# Side-chain swaps in a minibinder against a cyclic nucleotide-binding protein

The target was a cyclic nucleotide-binding domain-containing protein from Nitrospinaceae.

Target sequence: MNKDNLLKLMDNIPFFKEMDNAEREGLLAYEKHWMQFKPQEKILKEDEVDYGFFVLLEGKVSVLRSKPTEVSLAQLVPGALFGEITLKTQRPRTSSIEADEEVTVLKVDALLIDKLSPGLIIKIKDQIINLVISRLDEMNNRLSSFIR

Starting binder: MVEEVVKILQDLIETLRAIYETGGGSEELKKRADKLVDEFYRNIDKVENPEDREKLWEIFHGIMLYS

Predicted starting complex, target first:
């Protein structure tokens, strides 16, 4: 993965919005957390247990549920978060995440967080809160269609 | 049955909101959210209308960040 390309991708992603240049460059050192996938590769698999979440930087992914028949639940675009943040449950996934094209993600788990400065952790937590609350508002609005 | 599942999802949203707004929440809040996920799984198949059922599944996955 080219570091200059990763820095360019970060410029367009809200998750990184409040990070300064030194903080963004520092993240590049954690090479195992920057991942690329080819079209049709599974990033997360149904029936597995996952830990941590992902930030989508480049490419599109499909959320698929295979039972009883395969259904696409959503397509995610750069800026999206997906995965386990909150409950740390041991629950198997009920959906898979598949790359629709070449995809670049950052995996954010406890191993990454343990390496970051307190100042950067605060910025990350603030962005997670903002992005997740916006998503919950969206879902609550969709539920309103059933109230009538 | 739709009304019961909608209420479960509304409660789950409120619980998760509280967790995120307090910076990770209490173990009590996390256990409540986990219980609500179990309740969703137990009740979603009781929704007879397939379009309503699929829409509620989509909303649930969005709430859970597609986990």
């Amino acid at each position: 993965m080219n570091k200059d390309n990763l820095l360019k991708l970060m410029d367009n992603i809200p998750f990184f919005k409040e990070m300064d240049n030194a903080e963004r460059e520092g993240l590049l050192a954690y090479e195992k957390h920057w991942m690329q996938f080819k079209p049709q590769e599974k990033i997360l698999k149904e029936d597995e247990v996952d830990y941590g979440f992902f930030v989508l930087l480049e490419g599109k992914v499909s959320v698929l549920r295979s039972k009883p028949t395969e259904v696409s639940l959503a397509q995610l675009v750069p800026g999206a978060l997906f995965g386990e943040i909150t409950l740390k449950t041991q629950r198997p996934r009920t959906s898979s995440i598949e790359a629709d094209e070449e995809v670049t993600v950052l995996k954010v788990d406890a191993l990454l967080i343990d390496k970051l400065s307190p100042g950067l952790i605060i910025k990350i937590k603030d962005q997670i809160i903002n992005l997740v609350i916006s998503r919950l508002d969206e879902m609550n609005n969709r539920l309103s269609s059933f109230i009538r | 049955m739709v009304e019961e599942v909608v209420k479960i999802l509304q409660d789950l949203i409120e619980t998760l909101r509280a967790i995120y707004e307090t910076g990770g929440g209490s173990e009590e809040l996390k256990k409540r959210a986990d219980k609500l996920v179990d309740e969703f799984y137990r009740n979603i198949d009781k929704v007879e209308n397939p379009e309503d059922r699929e829409k509620l599944w989509e909303i649930f996955h969005g709430i859970m960040l597609y986990s």

All structures and binding outcomes below were computed, and no affinity measurement supports them.

## Helical contacts and the binder's tail

In step 1, the binder carrying L9R and R17T was predicted to be strongly disfavored relative to the starting design, the initial reference. In binder helix 1, L9 had packed against target L143, while R17 had contacted target I133 and formed a salt bridge with D137. The variant could not be docked reliably. A charge at a hydrophobic contact and a missing ion pair were both plausible causes.

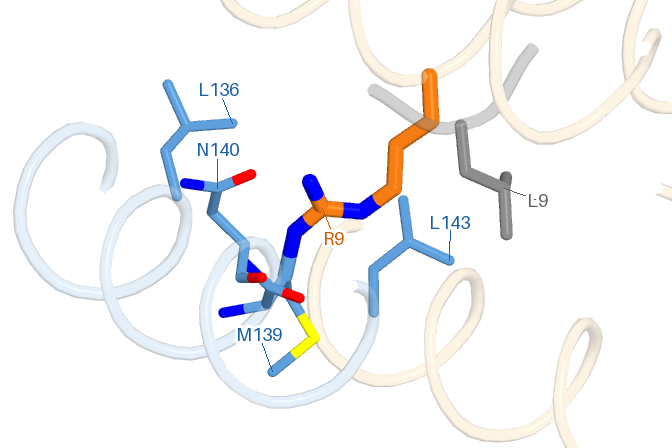
L9R near target L136, M139, N140 and L143, with the old side chain gray, the new one orange and target residues blue. Here and below, any dashes link polar atoms that lie close in one sampled model; a bond that most other predictions lack is treated as absent in the text.

Step 2 paired V6N with Y66S, and predicted binding was essentially unchanged. N6 lost valine's contact with target F146 but reached I147 and hydrogen-bonded to the L143 backbone. In the tail, Y66 had lain against target V63, L76, F82 and R135, whereas S66 only grazed R135. The contacts did not explain why this loss was tolerated.

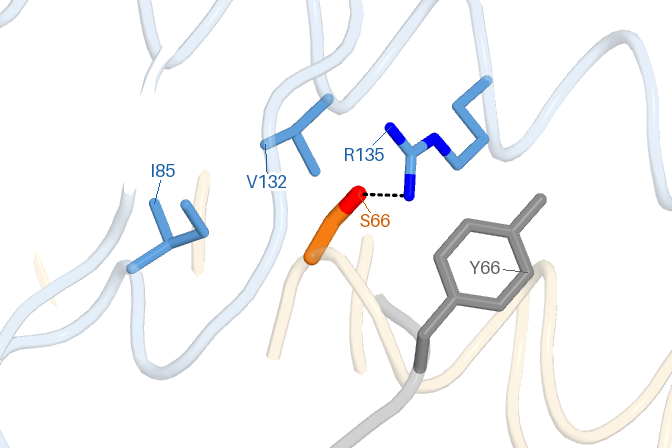
Y66S near target I85, V132 and R135, with the old binder overlaid on the new pose.

The V37W/E58R variant of step 3 was indistinguishable from the reference in modelled binding. In helix 2, W37 added target T94 to valine's R91 contact. In helix 3, E58 had only brushed target L73, while R58 packed against it and hydrogen-bonded to the S72 and L73 backbone. These additions brought no net benefit.

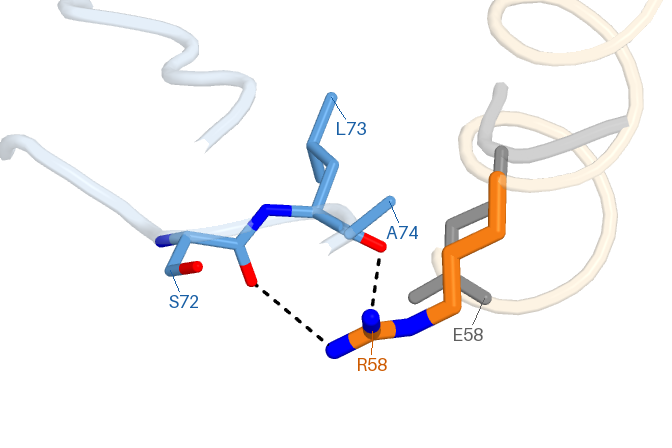
E58R beside target S72, L73 and A74.

With H61Y and Y66E in step 4, predicted association was on par with the reference. Y61, in helix 3, retained target L73 but exchanged histidine's T94 hydrogen bond for packing on S95. E66 replaced the aromatic contacts with a salt bridge to target R135, possibly in compensation.

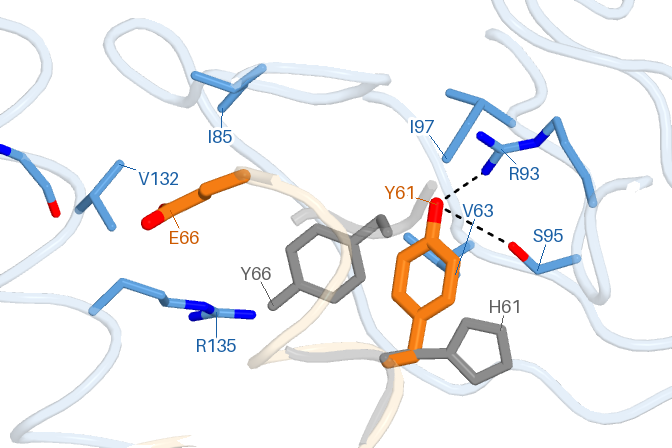
Y66E and H61Y near target V63, R93, S95 and R135, with the old binder overlaid on the new pose.

Step 5 introduced L9I and L65V, and the computed binding weakened. I9 still met target L143. In the tail, V65 kept the backbone hydrogen bond to target G83 but packed against F82 instead of I85, and binder H61 lost its bond to target T94. The β-branched replacements may have fitted less well than leucine.

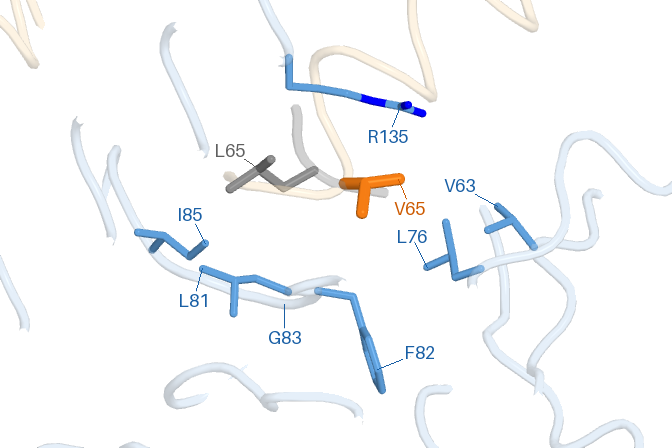
L65V among target F82, G83, I85 and neighboring residues.

## The target's loop and adjoining helix

In step 6, the Y41F/L56I variant could not be distinguished from the reference in predicted binding. F41 in helix 2 preserved the contact with target T94, and I56 in helix 3 that with F146. The tyrosine hydroxyl appeared dispensable.

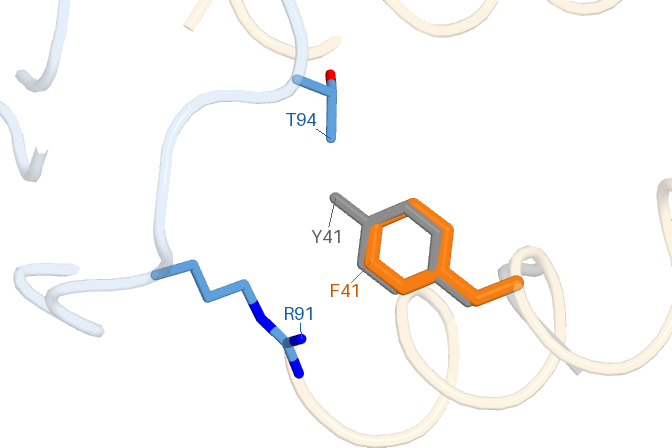
Y41F beside target R91 and T94.

For D38N with S67A in step 7, association was predicted to be disfavored. Neutral N38 could not maintain the helix 2 salt bridge to target R91, and terminal A67 only skimmed target G83, where serine had packed. Binder Y20 and A33 also lost contacts with the target loop, suggesting a looser fit there.

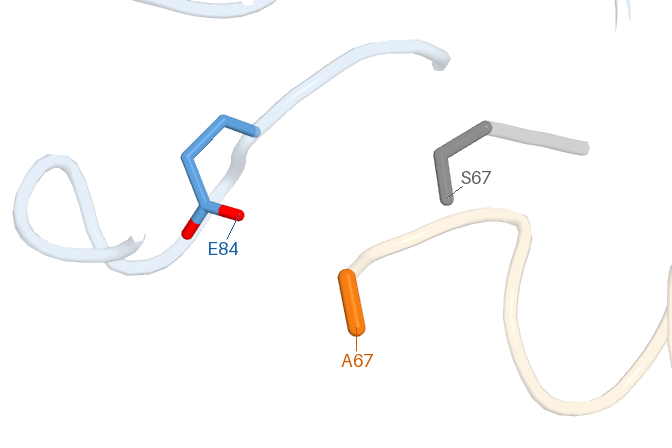
S67A near target E84, with the old binder overlaid on the new pose.

Step 8 combined Y20V and I63W, and predicted binding declined. In helix 1, V20 gave up tyrosine's contacts with target I85 and T86, including a hydrogen bond, and settled against I129, V132 and I133. In helix 3, W63 kept target M139 but traded L136 for L87. Its bulk may have displaced that helix, since binder E54 and H61 both lost polar contacts.

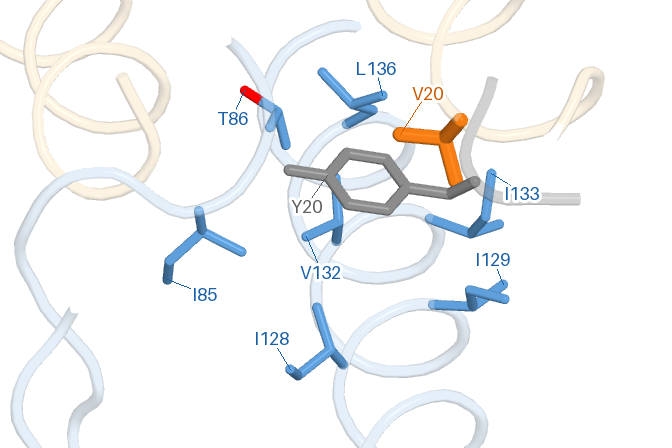
Y20V among target I85, T86, I129, V132 and I133.

The D38E/I59L variant of step 9 was inferior to the reference in modelled binding. Although still acidic, E38 made no persistent target contact, which suggested that the R91 salt bridge depended on length as well as charge. L59, in helix 3, retained target R142 and L143 but lost M139.

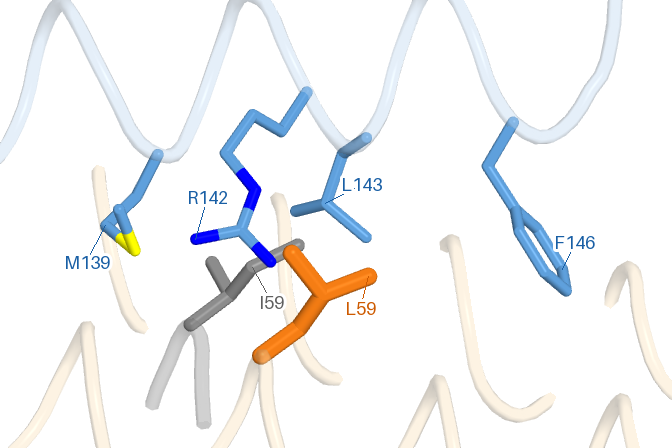
I59L beside target M139, R142, L143 and F146.

## The target's strands and helical face

In step 10, the binder carrying R17K and E54F was predicted to be favored, and it became the reference. K17 preserved the target I133 contact and D137 salt bridge and added L136. In helix 3, F54 exchanged a salt bridge with target R65 for packing against V71 and L73. Covering these hydrophobic strand residues may have been worth more than an exposed ion pair.

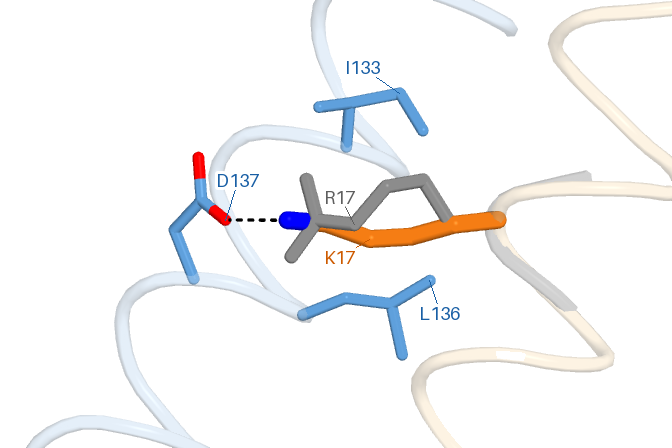
R17K beside target I133, L136 and D137.

Step 11 made the swaps Y20D and K30S, and computed binding weakened sharply. D20 lost the target T86 hydrogen bond and placed a carboxylate against I129 and V132, probably a costly setting for a charge. S30, in helix 2, lost only lysine's marginal contacts with target T86 and L87.

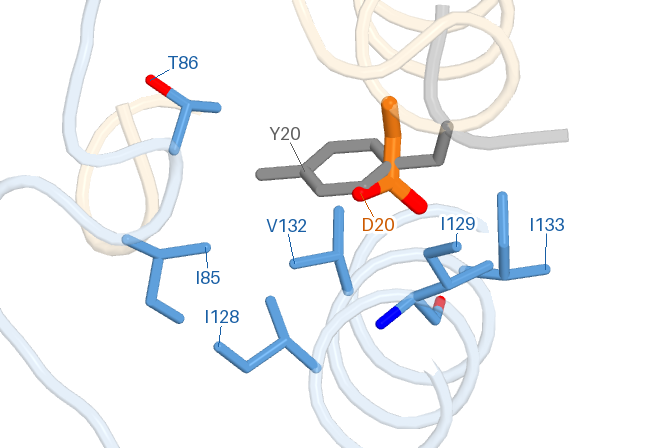
Y20D among target I85, T86, I129, V132 and I133.

The D38Y/E58K variant of step 12 fell below the reference in predicted binding. Y38 found no stable partner in place of target R91. K58 still lay against target L73 but could not form the R142 salt bridge that E58 made in this reference. Either lost ion pair could have contributed.

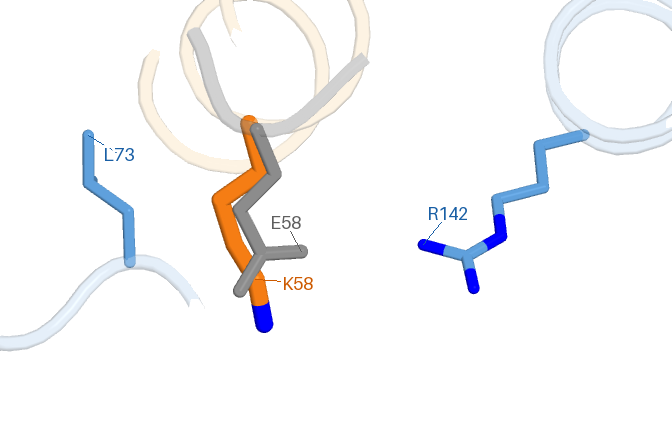
E58K beside target L73 and R142.

With K17D and G62Y in step 13, modelled association was strongly disfavored. D17 lost the salt bridge to target D137, which it would be expected to repel, and made only faint contact with L136. In helix 3, Y62 packed against target A74, R135 and M139, where glycine had scarcely touched. That packing either failed to offset the charge reversal or itself crowded the interface.

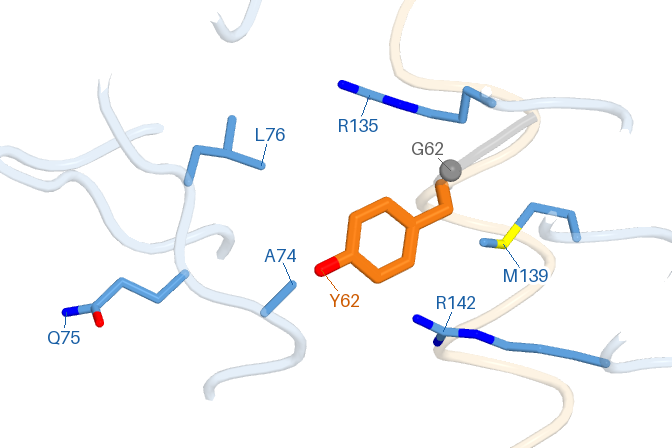
G62Y among target A74, R135, M139 and neighboring residues.

Step 14 tested V6I and K17R, and predicted binding held steady. I6 added target I147 to its L143 and F146 contacts, while R17 lost L136 but kept the D137 salt bridge. Because restoring arginine had no evident cost, F54 was the likelier source of the step 10 gain, although V6I could have masked a difference.

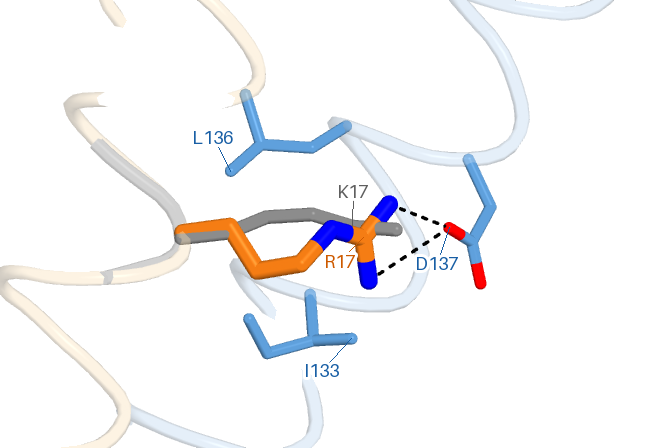
K17R beside target I133, L136 and D137.

The Y20T/E58Q variant of step 15 was superior in predicted binding and became the reference. T20 left target I85 and T86 for I129, V132 and I133, while binder L16 picked up T86. Q58 replaced the target R142 salt bridge with a hydrogen bond to the L73 backbone. V20 and R58 had made similar contacts without a gain, but alongside other swaps, so neither change could be credited alone.

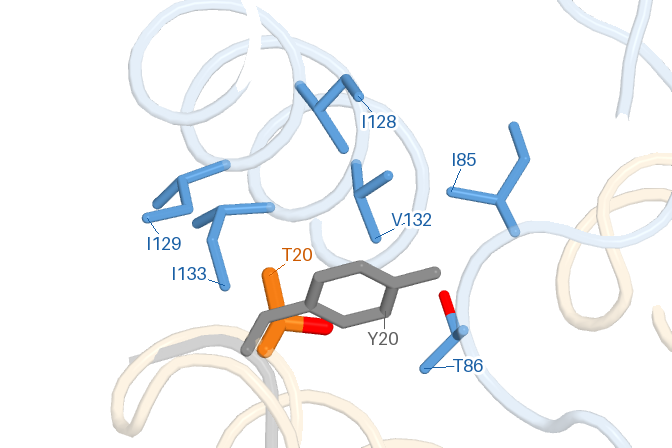
Y20T among target I85, T86, I129, V132 and I133.

In step 16, association of the binder carrying L9Y and D52V was predicted to be heavily disfavored. Y9 still contacted target L143, and V52 in helix 3 still contacted F146, but binder V6, L16 and Y41 each lost a contact. The larger ring at position 9 may have disturbed helix packing, although the contacts did not account for so large a decline.

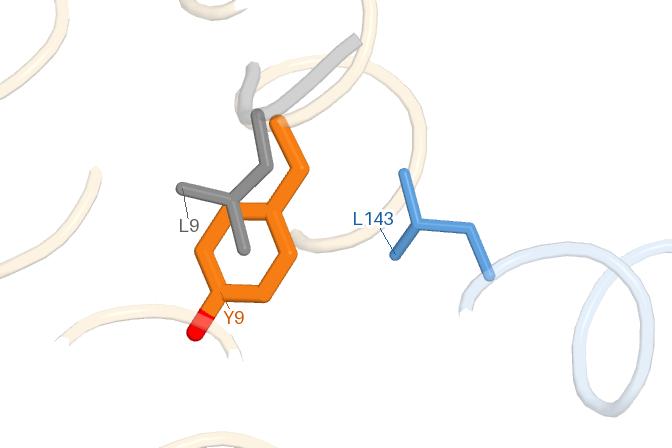
L9Y beside target L143.

## The resulting interface

The best design came from step 15 and carried R17K, Y20T, E54F and E58Q. Its interface was modelled with confidence, and it was predicted to bind better than the starting design.

Final binder: MVEEVVKILQDLIETLKAITETGGGSEELKKRADKLVDEFYRNIDKVENPEDRFKLWQIFHGIMLYS

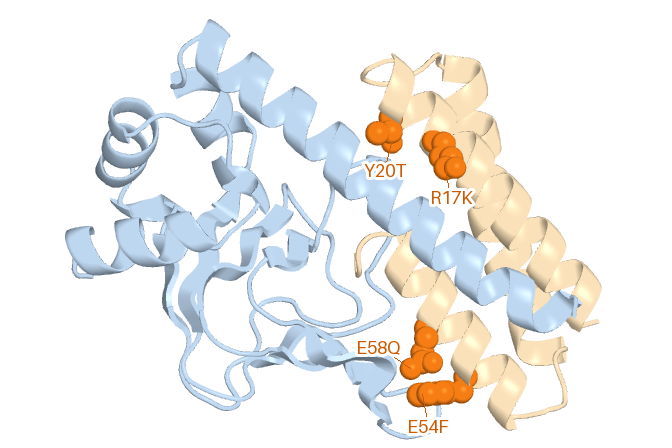
The final complex, with the target pale blue, the binder pale orange and side chains that differ from the start as orange spheres.

Because swaps were always paired, individual preferences remained inferences. Along the target helix spanning L136 to F146, the predictions favored keeping binder L9, I59 and I63, with the untested I13 also packing there. Every variant that replaced L9 fared worse. At the target's I129/V132/I133 patch, they favored a compact, uncharged T20, and on its strands, F54 over V71 and L73 with Q58 bonding to the backbone.

Two charge pairs were favored: lysine or arginine at binder position 17 opposite target D137, and aspartate specifically at 38 opposite target R91. In the tail, the predictions favored keeping L65, whose backbone bonded to target G83. Binder positions 6, 37, 41, 56, 61 and 66 tolerated the replacements tried. The predictions argued against acidic residues at 17 or 20, charge or extra bulk at 9, and, more tentatively, large aromatics at 62 or 63.